Student: The target is a lipocalin-like protein from Sphingobacterium: MNLYRLIILVFSVLLLSSHAQQNPIHKKWKLVAEEITYFNFDNTRYEESRDRLDSIKNETVLFLPNGSFKSSDGDGSYKIIKDSVHLFLNGSTVSLKYELKNSKLVMERHIKESRFIIRSKLYLE

The starting design is a 66-residue minibinder: MRRRERRAALPRGPRTIEGFVRDYRAWRRRYGPADIEELVDLIAEYFPGSRLFQFLAMPELIERVR

Where do they meet?

Tutor: Mostly along the target's strands. The binder's fourth helix lies against hydrophobic target residues such as Val61, Leu96 and Leu122, with charged Glu34, Asp73 and Arg109 nearby. Its third helix meets target Tyr38, Arg50 and Arg52. All structures and outcomes here are computed predictions, unconfirmed by measurement.

Student: What does valine in place of binder Phe53 do?

Tutor: Phe53, in the fourth helix, touches target Leu89 and Asp73, with a backbone hydrogen bond to the latter. The mutation is expected to reduce affinity. Valine keeps only the packing against Asp73, probably being too short to reach Leu89.

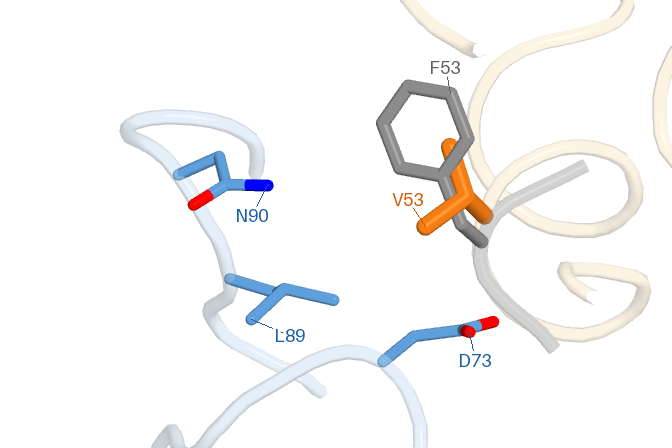
Valine (orange) in place of binder Phe53 (gray), with target Asp73, Leu89 and Asn90 in blue. These views use one predicted model apiece and draw its polar contacts as dashes; the discussion ignores those that don't recur across predictions.

Student: And tryptophan in place of Phe55?

Tutor: Phe55, on the same helix, nestles among target Leu96, Met107, Glu108, Arg109, Ser120 and Leu122. Lower affinity is expected. Tryptophan retains those neighbors and adds hydrogen bonds to target Glu34 and Ser120, so the contacts offer little explanation; perhaps the larger ring crowds the pocket.

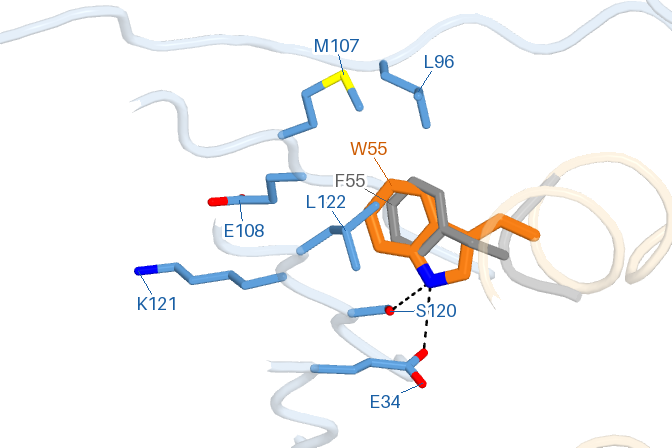
Tryptophan in place of Phe55, among target residues including Glu34, Leu96 and Ser120.

Student: What about isoleucine in place of Arg51?

Tutor: This fourth-helix arginine forms salt bridges with target Glu34 and Asp54. Replacing it is expected to reduce affinity. Isoleucine reaches target Leu31 and Leu122, but that packing apparently cannot repay the lost charge pairing.

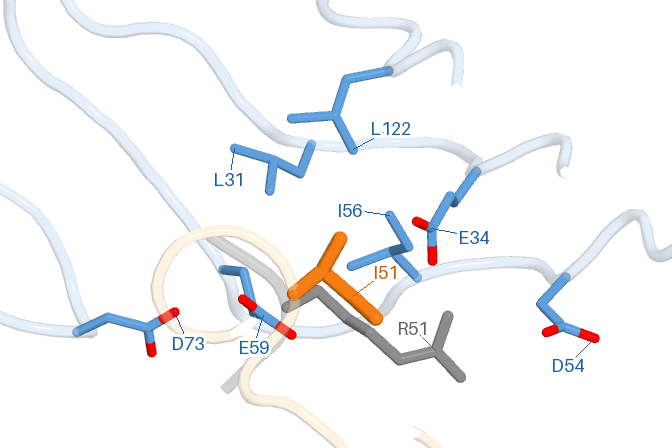
Isoleucine in place of Arg51, near target Leu31, Glu34, Asp54 and Leu122.

Student: Leucine in place of Asp41?

Tutor: Asp41, in the third helix, makes a salt bridge with target Arg52. Predicted affinity hardly moves, so the starting sequence remains the working design. Leucine rests against Arg52, which may compensate for the bridge.

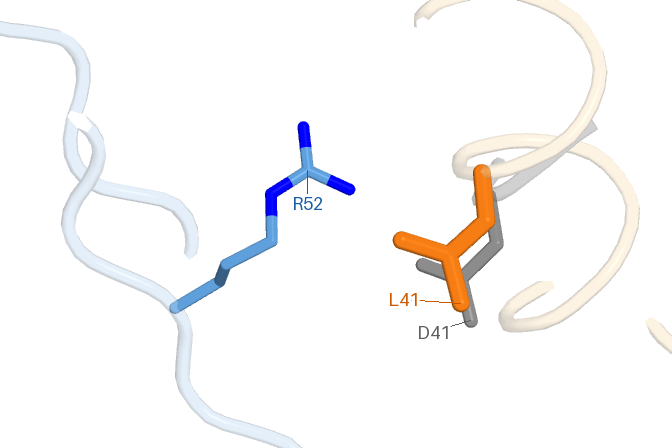
Leucine in place of Asp41, beside target Arg52.

Student: How does aspartate in place of Arg51 fare?

Tutor: It removes the arginine's bridges to target Glu34 and Asp54, and is expected to reduce affinity. Aspartate puts negative charge beside target Glu34 and Glu59, which probably repel it.

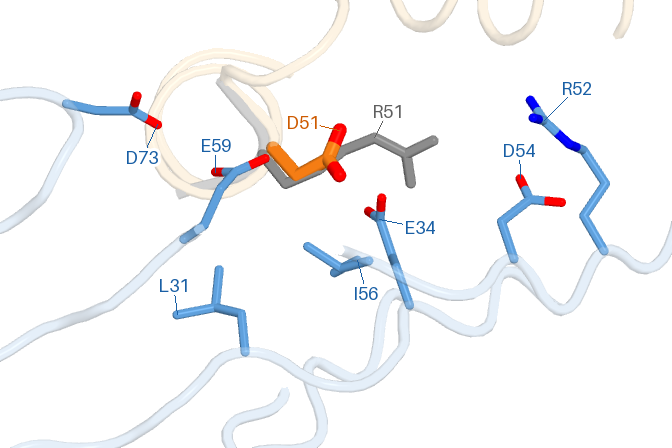
Aspartate in place of Arg51, near target Glu34, Asp54 and Glu59.

Student: And glutamine in place of Phe55?

Tutor: That takes the ring from the pocket lined by target Leu96, Met107 and Leu122. Affinity is expected to fall sharply, and the binder cannot be placed reliably. A flexible polar side chain is presumably a poor substitute for buried phenylalanine.

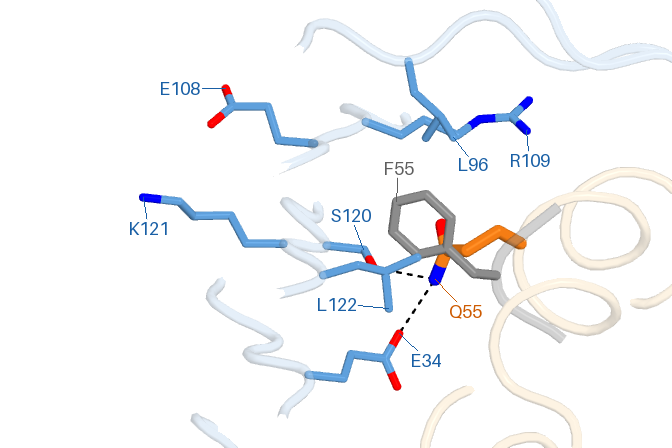
Glutamine in place of Phe55, with target Leu96, Arg109 and Leu122.

Student: What about valine in place of Pro59?

Tutor: Pro59, in the fourth helix, leans on target Arg109 and Ile111. This variant has lower expected affinity. Valine exchanges Ile111 for target Val94, while binder Ile36 loses target Glu113 and Phe116, suggesting a shift in how the binder sits.

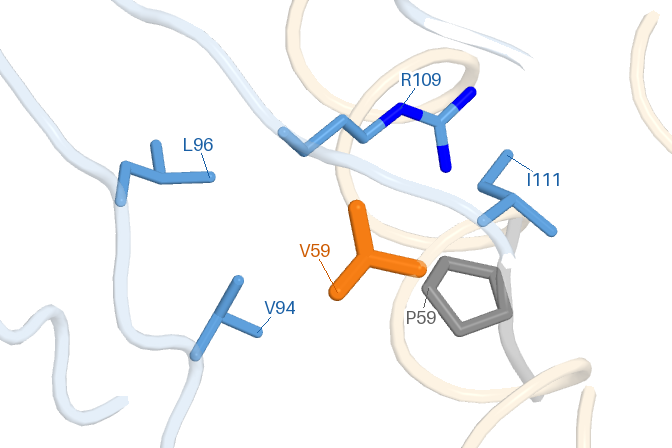
Valine in place of Pro59, near target Val94, Arg109 and Ile111.

Student: Glutamine in place of Ser50?

Tutor: Ser50, in the loop before the fourth helix, has a backbone hydrogen bond with target Glu59. The mutation is expected to enhance affinity and enters the working design. Glutamine gives up that bond but lies against target Asp73, so its longer reach may be what helps.

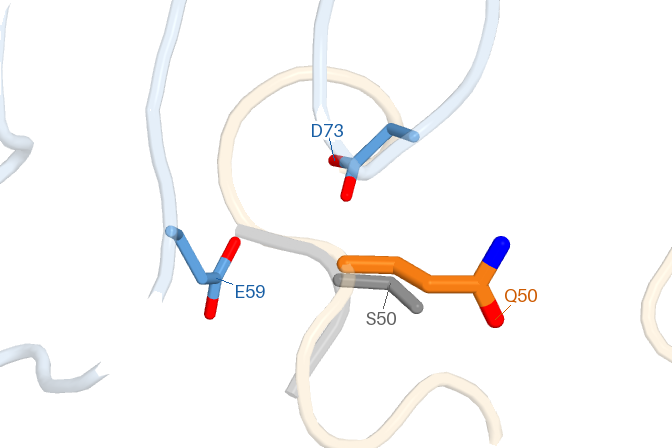
Glutamine in place of Ser50, with target Glu59 and Asp73.

Student: What happens with serine in place of Leu52?

Tutor: Leu52, in the fourth helix, contacts target Val61 and shares a backbone hydrogen bond with target Asp73. A large loss of affinity is expected. No dependable binding arrangement emerges, suggesting that leucine is a hydrophobic anchor which small, polar serine cannot replace.

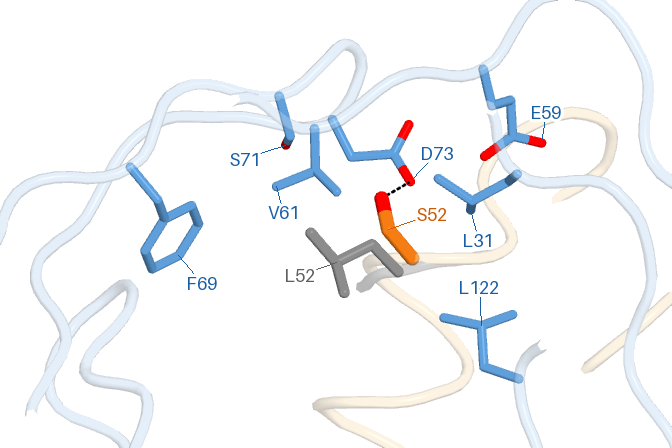
Serine in place of Leu52, with target Val61, Phe69 and Asp73.

Student: And proline in place of Asp41?

Tutor: The aspartate pairs with target Arg52, and this mutation is expected to reduce affinity. Proline only grazes Arg52. Since leucine is tolerated here, lost packing or a disturbed helix is a likelier cause than lost charge.

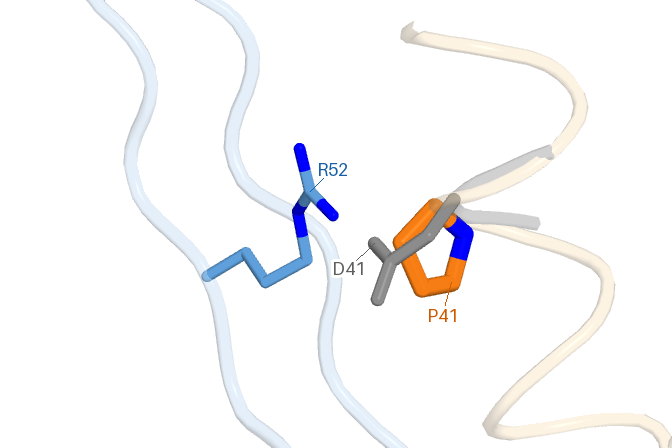
Proline in place of Asp41, beside target Arg52.

Student: Methionine in place of Gln50?

Tutor: Gln50 rests on target Asp73. Expected affinity is about the same, so glutamine stays. Methionine keeps that contact and restores the backbone bond to target Glu59, suggesting that length matters more than glutamine's amide.

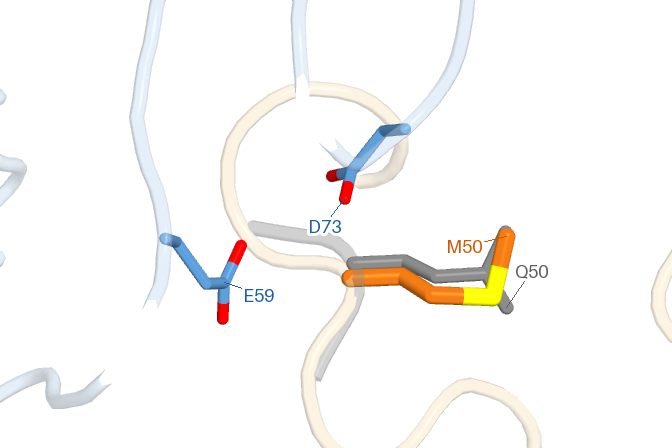
Methionine in place of Gln50, with target Glu59 and Asp73.

Student: What about proline in place of Glu37?

Tutor: Glu37, near the start of the third helix, forms a salt bridge with target Arg50. Higher affinity is expected, and the working design takes the proline. It sits against target Tyr38 and Arg50, while binder Asp35 takes over the bridge. Binder Val40 also meets target Ile36, and binder Leu56 gains a backbone hydrogen bond with target Arg109. The gain may come from this resettling, and a helix's first turn generally accommodates proline.

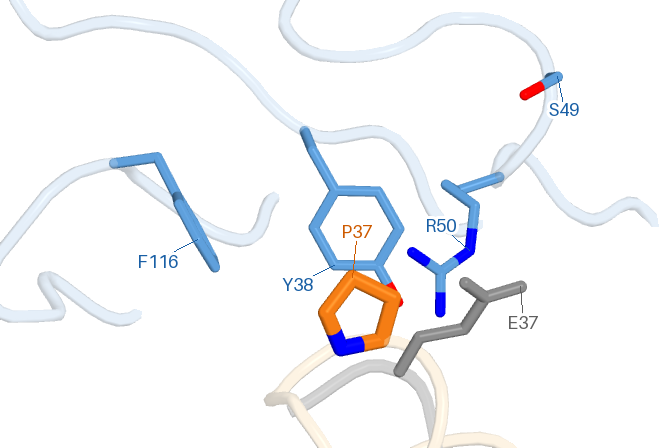
Proline in place of Glu37, near target Tyr38, Arg50 and Phe116.

Student: Tyrosine in place of Met1?

Tutor: The binder's first residue has no lasting contact with the target. Affinity is expected to hold level, probably because tyrosine finds no steady partner either. Methionine stays.

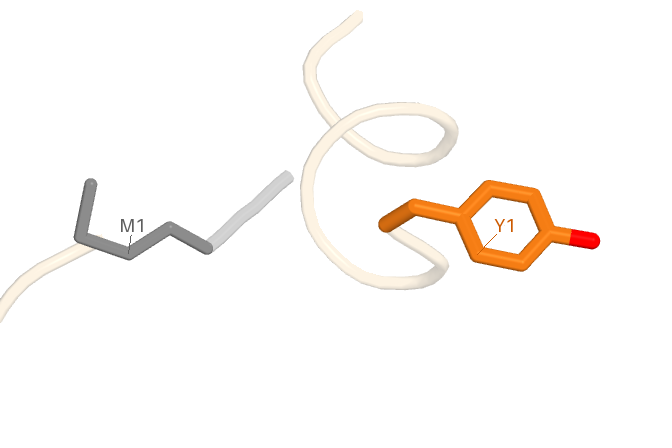
Tyrosine in place of Met1, with the old binder overlaid on the new pose and no target residue close enough to draw.

Student: And leucine in place of Val40?

Tutor: Val40, in the third helix, touches target Ile36. Little change in affinity is expected, and valine is retained. Leucine adds contact with target Tyr38 and a backbone hydrogen bond to target Arg52; why these bring no benefit is unclear.

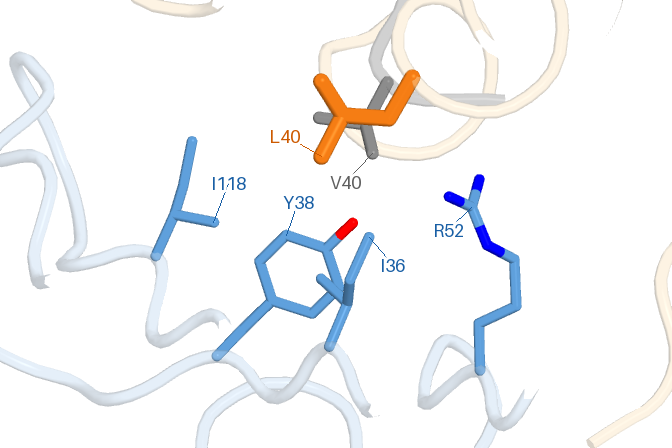
Leucine in place of Val40, near target Ile36, Tyr38 and Arg52.

Student: How about leucine in place of Arg66?

Tutor: Arg66, at the binder's tail, forms a salt bridge with target Glu113. The variant has similar predicted affinity and is not carried forward. Leucine scarcely reaches Glu113, so this bridge seems to contribute little.

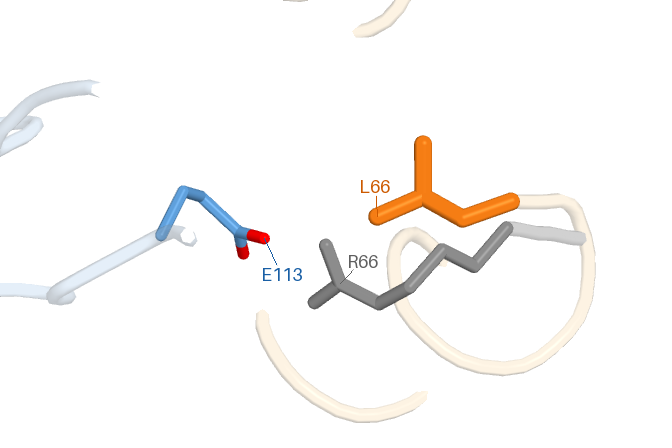
Leucine in place of Arg66, with target Glu113.

Student: Isoleucine in place of Asp41?

Tutor: Again the salt bridge to target Arg52 goes. Affinity is expected to be essentially unchanged, and aspartate remains. Isoleucine lies against Arg52 as leucine does, supporting the idea that packing can stand in for charge here.

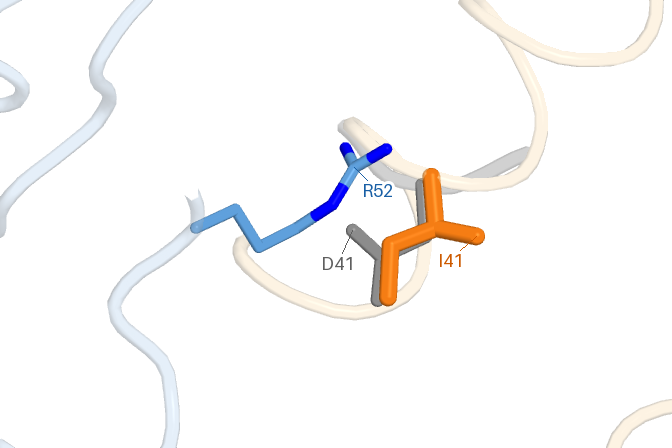
Isoleucine in place of Asp41, beside target Arg52.

Student: What does arginine in place of Met58 do?

Tutor: Met58, in the fourth helix, touches target Ile111. The mutation is expected to enhance affinity and joins the working design. Arginine forms a salt bridge with target Glu34 and a hydrogen bond with target Ser120, probably satisfying polar groups beside the pocket that holds binder Phe55.

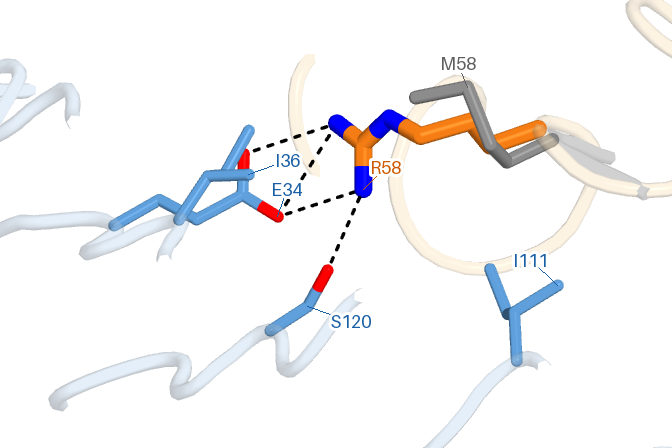
Arginine in place of Met58, near target Glu34, Ile111 and Ser120.

Student: And isoleucine in place of Pro37?

Tutor: Pro37 contacts target Tyr38 and Arg50. No clear change in affinity is expected, so proline stays. Isoleucine also reaches target Tyr46 and Phe116, while the bridge to Arg50 passes from binder Asp35 to Asp41 and binder Ile36 loses target Ile118. These changes may cancel, and proline's ring appears not to be essential.

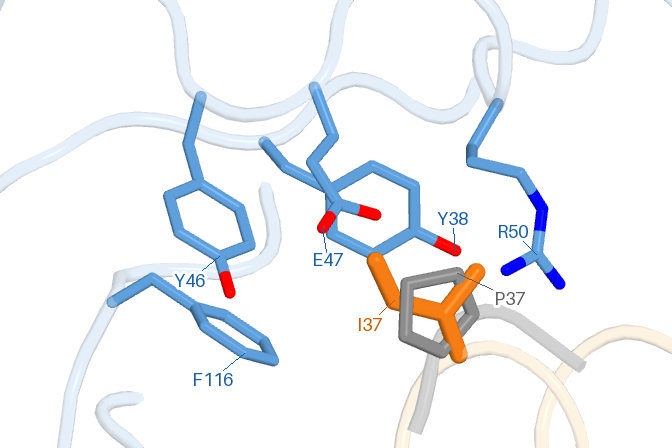
Isoleucine in place of Pro37, near target Tyr38, Tyr46, Arg50 and Phe116.

Student: Which design comes out best overall?

Tutor: The one with glutamine in place of Ser50, proline in place of Glu37 and arginine in place of Met58. Together they are expected to enhance affinity greatly over the start, with a confidently modelled interface.

Its sequence is: MRRRERRAALPRGPRTIEGFVRDYRAWRRRYGPADIPELVDLIAEYFPGQRLFQFLARPELIERVR

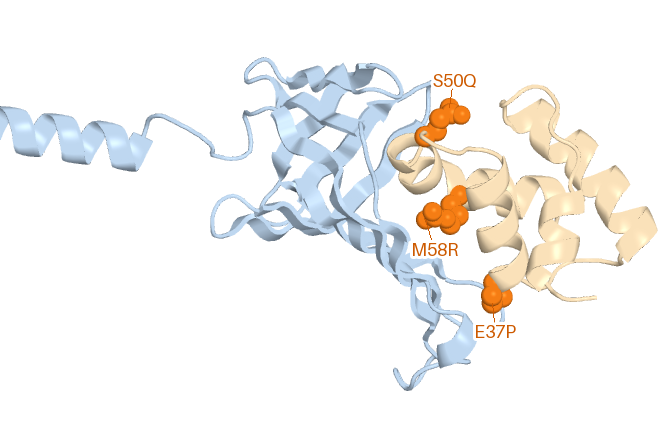
The whole final complex, with the target pale blue, the binder pale orange and side chains that differ from the start as orange spheres.

Student: So what does this target want from a binder?

Tutor: The predictions favor a hydrophobic face on the fourth helix, anchored by binder Leu52 and Phe55 and supported by Phe53 and Pro59. Beside it, they favor arginines at binder positions 51 and 58, facing the acidic patch around target Glu34. Binder position 50 suits a longer side chain against target Asp73, and position 37 a nonpolar one against target Tyr38 and Arg50. Binder positions 1, 40, 41 and 66 look more permissive.

The predictions argue against polar replacements for the anchors, tryptophan at 55, valine at 53 or 59, loss of positive charge at 51, and proline within the helix at 41.